The starting design is a 63-residue minibinder that lays its first helix against a cupin domain-containing protein from Chloroflexota. All structures and binding outcomes described here are computational predictions, and none comes from an assay.

Target sequence: MKISTIPSALLETHESQGQGYQRLINSPPWRVALMNYTPDLLPDQITEFQRHDETDEVFVLLQGHCILFLGEGGDEVTRIFAQNMLPFTLYNIKKSVWHSHTFSRDAKVLIVENADTSPANSPRLQLSLEQKKEIAGLARRLWRVYG

Starting binder sequence: MTVAEAKRELKALKYARMIVANEDVNSDDPELDKSFEKFDKAAEKLRKYLRKELRKAEKEAQQ

Predicted structure:
Amino acid sequence: MKISTIPSALLETHESQGQGYQRLINSPPWRVALMNYTPDLLPDQITEFQRHDETDEVFVLLQGHCILFLGEGGDEVTRIFAQNMLPFTLYNIKKSVWHSHTFSRDAKVLIVENADTSPANSPRLQLSLEQKKEIAGLARRLWRVYG
Amino acid sequence: MTVAEAKRELKALKYARMIVANEDVNSDDPELDKSFEKFDKAAEKLRKYLRKELRKAEKEAQQ
């Protein structure tokens, strides 16, 4: 809970200091979350894609670095694209698009999506060994610009 | 070159390299990939030059 002199009925204020995805503002039909670094999504730890069949998902990089991985296909991922997020840029992952992401340790990412997004409308797909190797390689290539 | 100018040019170069890398990793075209490699080599030479200019400008600003 964040302490404020402004009544929460007038202004709701949130910060995230933890790891991973945190739902912060729930105002149906939309939800705002913050996503921070989590070791489960290191480039060599990503094992699956997810899609959200009932919502687009908007990403905005607030701090650090984040790569979006997008999978073309339906029942299987047939091609993988990668996008190293630029600052102050809106990235809208379309409904039912396979995706994952990786974060630098200092990453903070704003996420907007439908408030009713849940595992029930968000299928997961396991990646092949070759796809996992591809993802790790894409991250090395894209993040070389920092080093 | 001033300190501020050198820093601005380095920031612009990093941003350009990020954009090109995004296009490079999604390309299926071998000829485009060769062009991206040439760009990256030239960009690294420019980065080194701008870093030298920044260090020079920082020394002059201290005098």

Along that helix, the binder's Tyr15 rests on the target's loop residues Leu86 and Pro87, and Met18 lies against Leu86 and Tyr146. The binder's Asn22 and Asn26 follow a target strand, while its Val25 meets Leu138, Arg141 and Leu142 on a target helix. Two salt bridges join the binder's Asp24 and Asp28 to the target's Arg141 and Arg79, respectively.

Trial 1 substitutes Asn26Met. Computationally, this binder compares unfavorably with the starting design. Asn26 lies against the target's Phe81, hydrogen bonds to the backbone of Ala82, and bonds through its own backbone to Arg79. With methionine, no reliable binding arrangement emerges, perhaps because the side chain lacks the amide that pairs with the strand.

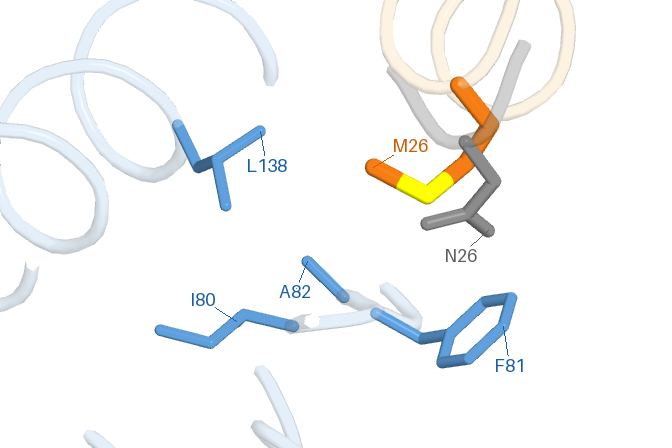
Asn26Met is shown near the target's Ile80, Phe81, Ala82 and Leu138, with the old side chain gray, the new one orange and target residues blue. These views use one predicted model apiece and draw its polar contacts as dashes; the text follows the consensus of the predictions, so the two can differ.

In trial 2, the model says Asn22Ser greatly weakens the interface. Asn22 sits against the target's Gln83 and Asn84 and hydrogen bonds to the latter's backbone. The serine variant cannot be placed with confidence. Serine can form hydrogen bonds too, but it may be too short to make this one.

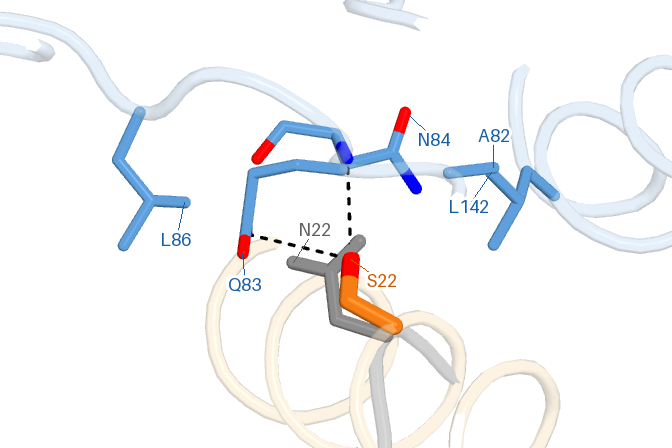
Asn22Ser is shown with the target's Ala82, Gln83, Asn84, Leu86 and Leu142.

Carrying Asn26Pro in trial 3, the binder forms a predicted interaction far weaker than that of the starting design. Its position on the target becomes uncertain. Proline removes the amide that bonds to the target's Ala82 and also constrains the binder's backbone, which could disturb the bond to Arg79.

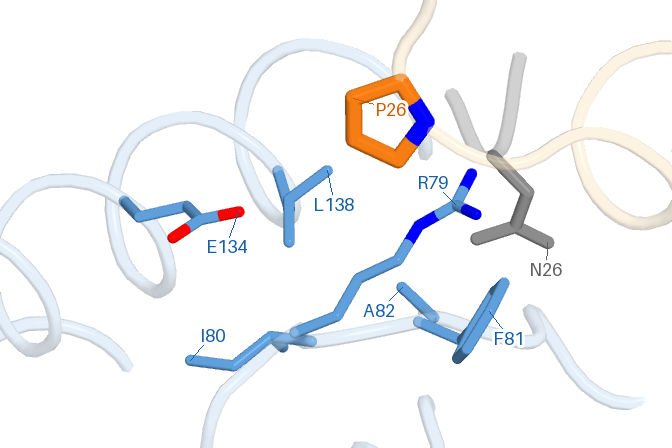
Asn26Pro is laid onto the earlier design's pose, near the target's Arg79, Phe81, Ala82 and Leu138.

With Asn22Glu in place in trial 4, the target is predicted to be engaged far worse than by the starting design. No dependable pose replaces the contacts with the target's Gln83 and Asn84. Glutamate is longer than asparagine, and its charged carboxylate cannot donate a hydrogen bond. Taken with serine, this suggests that both reach and bonding chemistry matter here.

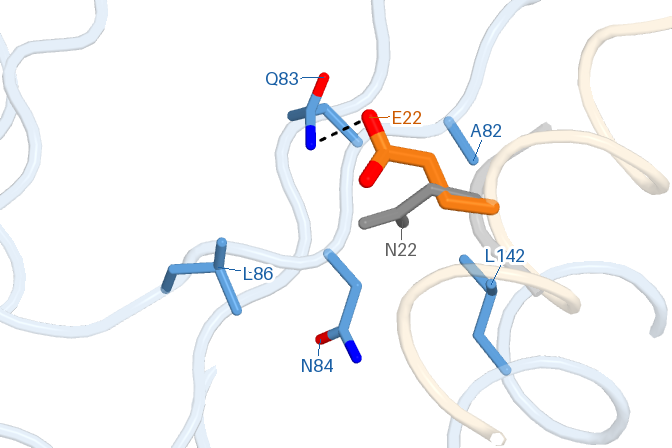
Asn22Glu appears beside the target's Ala82, Gln83, Asn84, Leu86 and Leu142.

Trial 5 introduces Ala21Pro, and computed binding compares very unfavorably with the starting design. Ala21 only grazes the target's Leu142, yet the variant has no convincing placement. Proline lacks the backbone hydrogen that helical bonding requires, so it probably distorts the helix just beside the binder's Asn22.

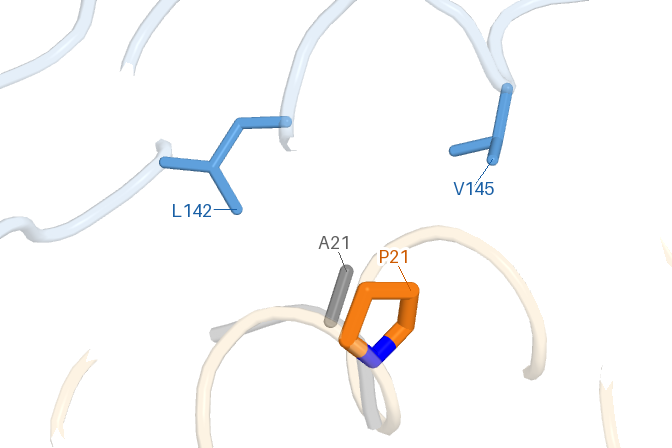
Ala21Pro is shown with the target's Leu142 and Val145.

For trial 6, the model says Arg17Lys leaves the interface about as strong as before. Arginine brushes the target's Val145, and lysine settles against it more fully. Both are long and positively charged, which may make them nearly interchangeable here. The starting design remains the best design so far.

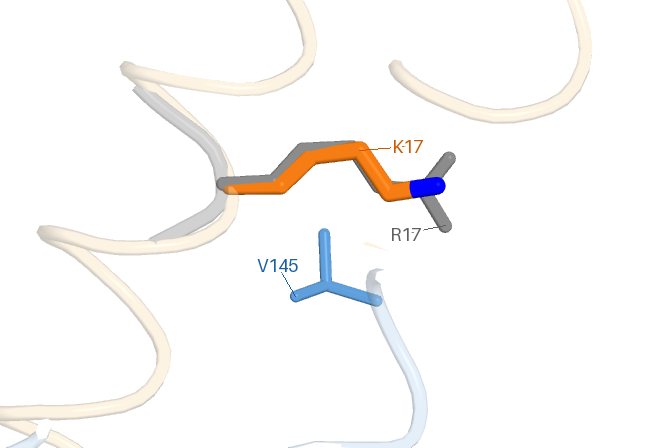
Arg17Lys appears beside the target's Val145.

Carrying Lys14Ile in trial 7, the binder forms a stronger predicted interaction than the best design so far. Lys14 has no lasting contact, whereas isoleucine lies against the target's Tyr146, and the binder's Arg17 now rests on Val145. A branched hydrocarbon plausibly suits this nonpolar patch better than a flexible, charged chain. Lys14Ile is carried forward.

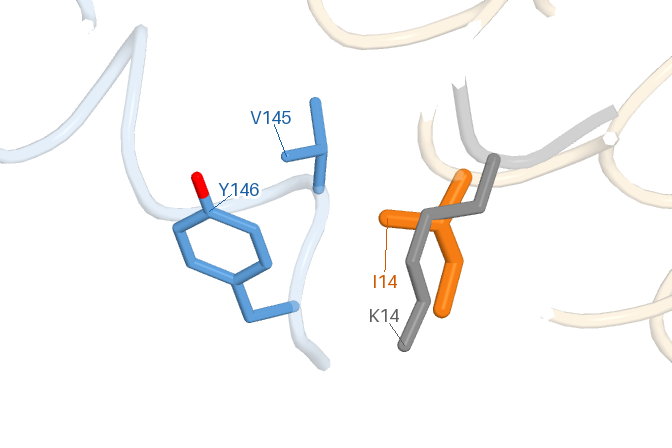
Lys14Ile is shown with the target's Val145 and Tyr146.

Trial 8 combines Ile14Met, Tyr15Val and Asp24Asn. With these in place, modelled engagement is worse than in the best design so far. Met14 reaches the target's Val145 as well as Tyr146, but Val15 loses Leu86, and Asn24 trades the salt bridge to Arg141 for a hydrogen bond. The binder's Asp33 gains a bridge to that arginine, while its Asn22 and Val25 lose some packing. No single substitution can be blamed.

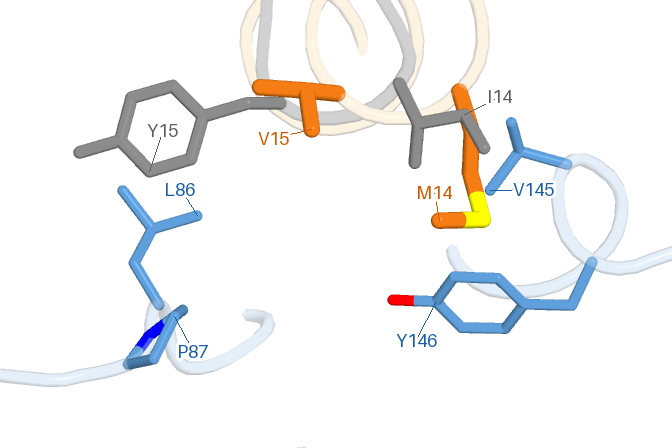
Ile14Met and Tyr15Val appear with the target's Leu86, Pro87, Val145 and Tyr146.

Trial 9 makes Asn26Lys. Computationally, it binds less favorably than the best design so far. Lysine hydrogen bonds to the target's Gln83 but gives up Arg79, Phe81 and Ala82, and the binder's Asn22 comes away from Gln83. As with methionine and proline, the likely cost is the close fit of a short amide to the strand.

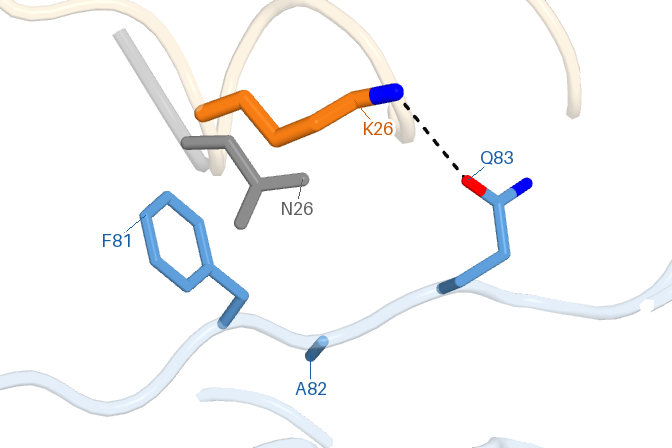
Asn26Lys is shown with the target's Phe81, Ala82 and Gln83.

In trial 10, the model says Glu9Lys weakens the interface. Neither residue makes steady contact with the target from this position on the first helix, so the contacts do not explain the result.

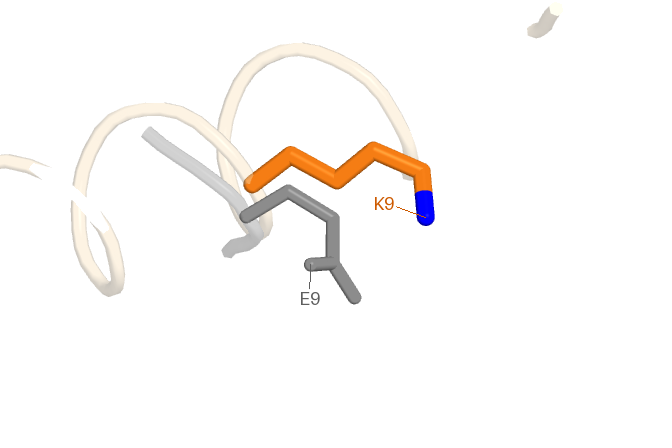
Glu9Lys is shown with no target residue close enough to draw.

Carrying Tyr15Arg in trial 11, the binder is predicted to interact more strongly than the best design so far. Both side chains lie against the target's Leu86, so the contacts offer no clear reason. Arginine may preserve the packing with its hydrocarbon stem while presenting a charged tip to water. Tyr15Arg is kept alongside Lys14Ile.

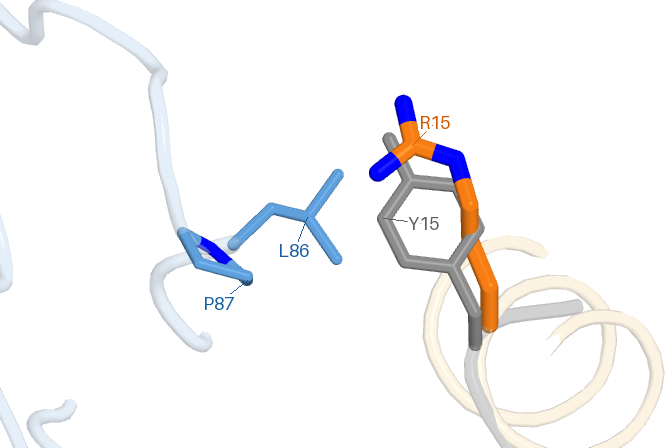
Tyr15Arg appears beside the target's Leu86 and Pro87.

With Met18Tyr, Asp24Leu and Asp28Glu in place in trial 12, predicted engagement is far worse than in the best design so far. The original residues supply packing against the target's Leu86 and Tyr146 and salt bridges to Arg141 and Arg79. The variant finds no trustworthy pose. Added bulk, a lost charge or a longer acid could each contribute, and this trial cannot separate them.

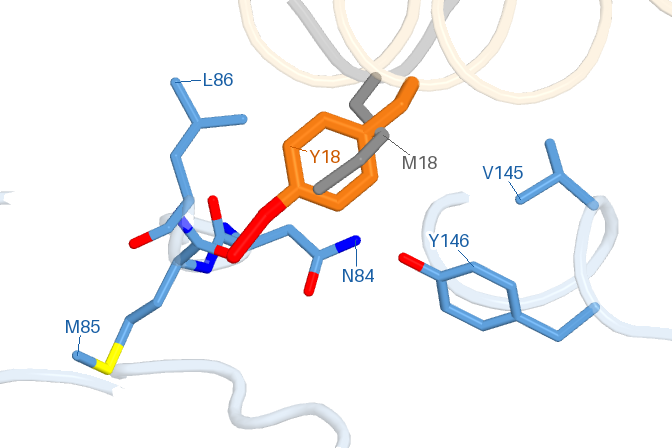
Met18Tyr is shown with the target's Asn84, Met85, Leu86, Val145 and Tyr146.

Trial 13 makes Met18Asn alone, and computed binding compares very unfavorably with the best design so far. Methionine spans the target's Leu86 and Tyr146, whereas asparagine merely skims Val145. The binder shifts and picks up other contacts, but its Ile19 leaves the target's Leu86, and its Asn22 loses Gln83 and a hydrogen bond to the Ala82 backbone. A short polar group seems unable to anchor this nonpolar site.

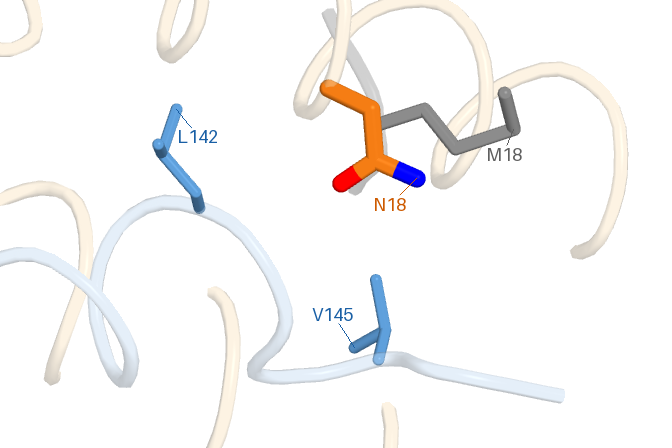
Met18Asn is shown near the target's Leu142 and Val145, with the old binder laid onto the new pose.

In trial 14, the model says Ala21Ile, Ser27Gln and Asp33Thr together greatly weaken the interface. The original residues touch the target only lightly: Ala21 at Leu142 and Val145, Ser27 at Arg79, and Asp33 at Arg141. The variant cannot be positioned reliably. Crowding at binder position 21 is one possibility, but the cause is not isolated.

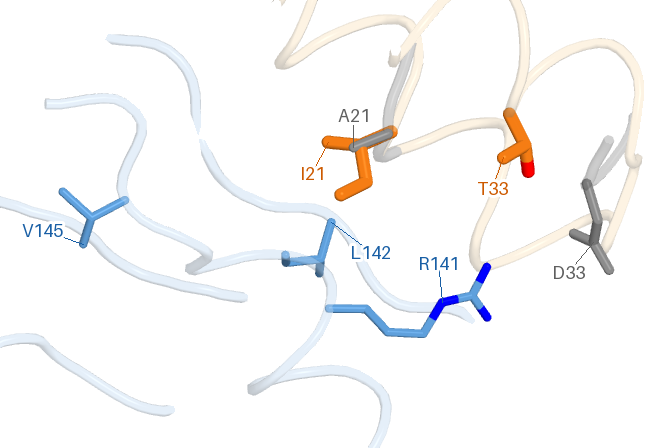
Ala21Ile and Asp33Thr appear with the target's Arg141, Leu142 and Val145.

Carrying Met18Phe in trial 15, the binder forms a weaker predicted interaction than the best design so far. Phenylalanine keeps the target's Leu86 and Tyr146 and adds Asn84 and Met85, while the binder's Asp33 gains a salt bridge to Arg141. However, the binder's Ile19 loses Leu86. The rigid ring may displace its neighbor, so touching more residues need not mean fitting better.

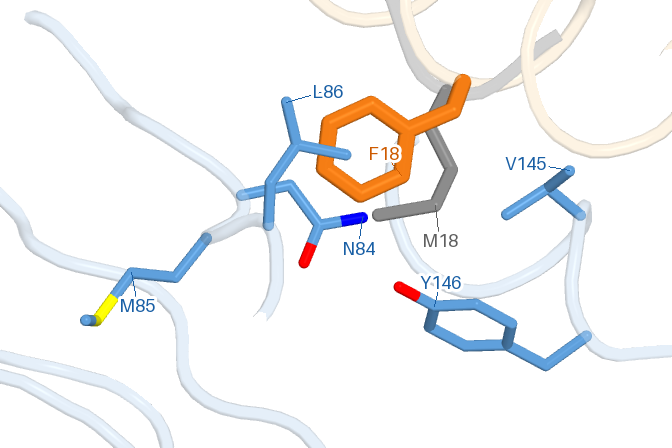
Met18Phe is shown with the target's Asn84, Met85, Leu86, Val145 and Tyr146.

With Asp28Thr in place in trial 16, the target is predicted to be engaged less well than by the best design so far. Neutral threonine loses the salt bridge from the binder's loop to the target's Arg79. The pose changes, bringing the binder's Met18 and Ala21 onto Leu142 and taking Met18 and Ile19 off Leu86. The bridge apparently helps keep the whole helix aligned.

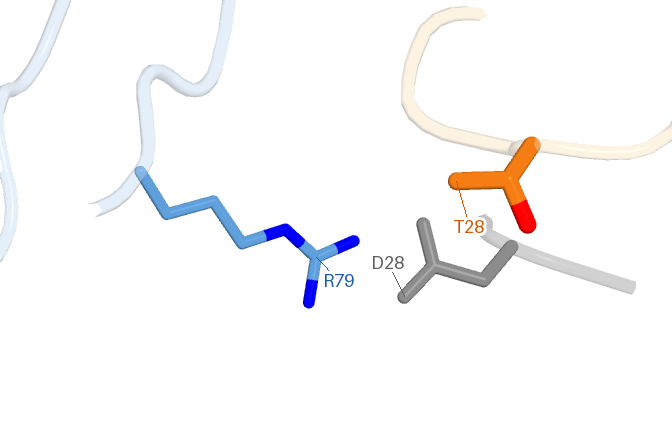
Asp28Thr appears beside the target's Arg79.

Trial 17 introduces Met18Ile. Computationally, this binder compares favorably with the best design so far. Isoleucine retains the target's Leu86 and Tyr146 and adds Asn84. The binder's Asn22 also settles against Asn84, though it gives up Leu142 and its bond to the Ala82 backbone. Set beside asparagine and phenylalanine, this suggests a preference for a nonpolar side chain of moderate bulk. Met18Ile is carried forward.

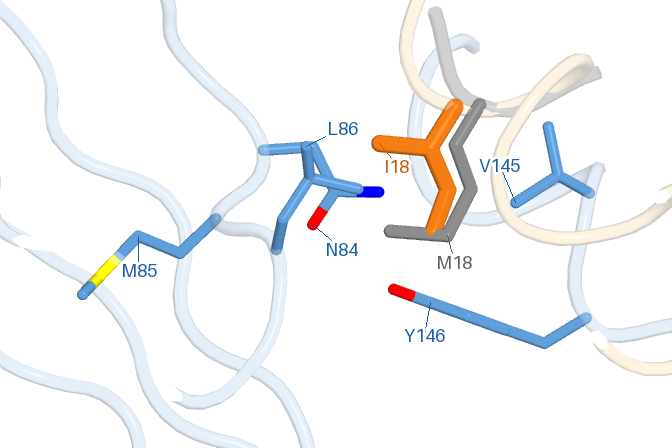
Met18Ile is shown with the target's Asn84, Met85, Leu86, Val145 and Tyr146.

For trial 18, the model says Ile19Lys weakens the interface. Ile19 rests on the target's Leu86, but lysine finds no steady partner. The binder moves, gaining contacts on the target helix while its Arg15 and Ile18 also let go of Leu86. Ile19 therefore seems to support a shared patch of nonpolar packing around that leucine.

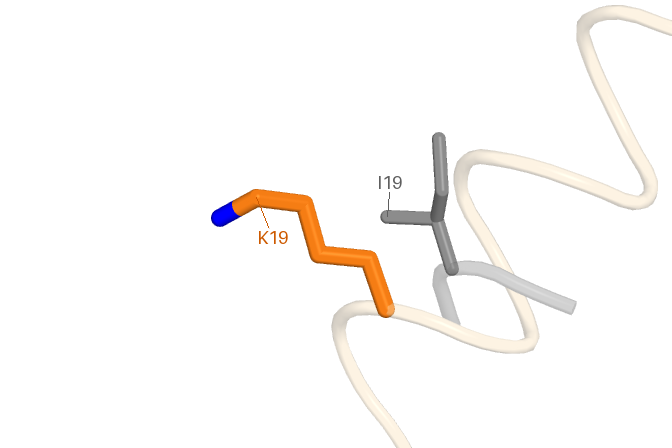
Ile19Lys is shown with the old binder laid onto the new pose and no target residue near enough to draw.

Carrying Asp24Ala, Leu46Arg and Arg47Asn in trial 19, the binder forms a stronger predicted interaction than the best design so far. Ala24 gives up the salt bridge to the target's Arg141, and the binder's Val25 also leaves that residue. The second helix takes over, with Asp33 and Glu37 forming salt bridges to Arg141 and Phe36 lying against it. Binder positions 46 and 47 have no steady target contact before or after. Removing Asp24 may free the arginine for new partners, but the credit belongs to the three substitutions together, and all are kept.

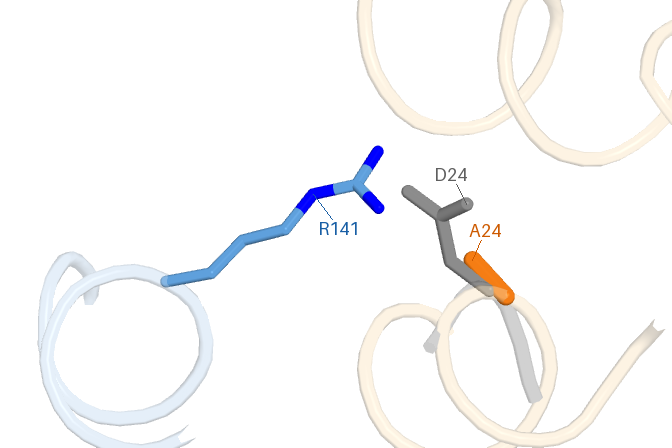
Asp24Ala appears beside the target's Arg141.

The best design overall carries Lys14Ile, Tyr15Arg, Met18Ile, Asp24Ala, Leu46Arg and Arg47Asn. It is predicted to bind far better than the starting design, and its interface is modelled with confidence.

Final binder sequence: MTVAEAKRELKALIRARIIVANEAVNSDDPELDKSFEKFDKAAEKRNKYLRKELRKAEKEAQQ

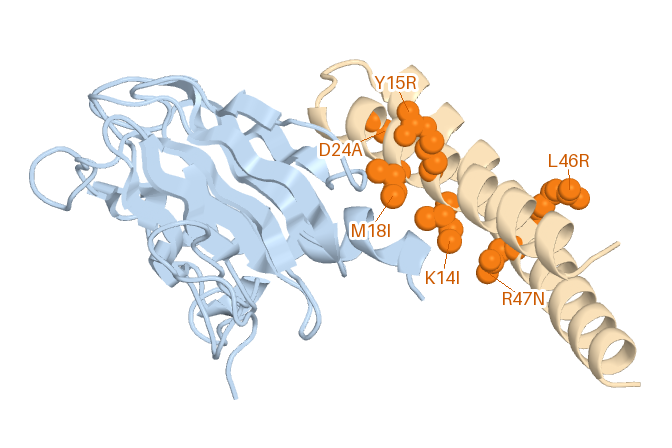
The whole final complex is shown with the target pale blue, the binder pale orange and the side chains that differ from the start as orange spheres.

Against this target, the predictions favor short polar side chains along the strand. The binder's Asn22 and Asn26 hydrogen bond to the target backbone at Asn84 and Ala82, and its Asp28 pairs with Arg79. Beside these they favor aliphatic packing, with the binder's Ile14 on the target's Val145, Ile18 between Leu86 and Tyr146, Ile19 on Leu86, and Val25 on Leu138 and Leu142. Arginine suits binder position 15, and either arginine or lysine serves at 17. The target's Arg141 and Arg144 are met by acids on the binder's second helix, Asp33, Glu37 and Asp40, with Phe36 alongside, and in that setting Asp24 is dispensable.

The predictions argue against replacing either strand-binding asparagine, removing the charge at binder position 28, or putting proline in the contacting helix. They also disfavor a small polar or bulky aromatic residue at 18 and lysine at 19, where isoleucines give the best modelled fit around the target's Leu86.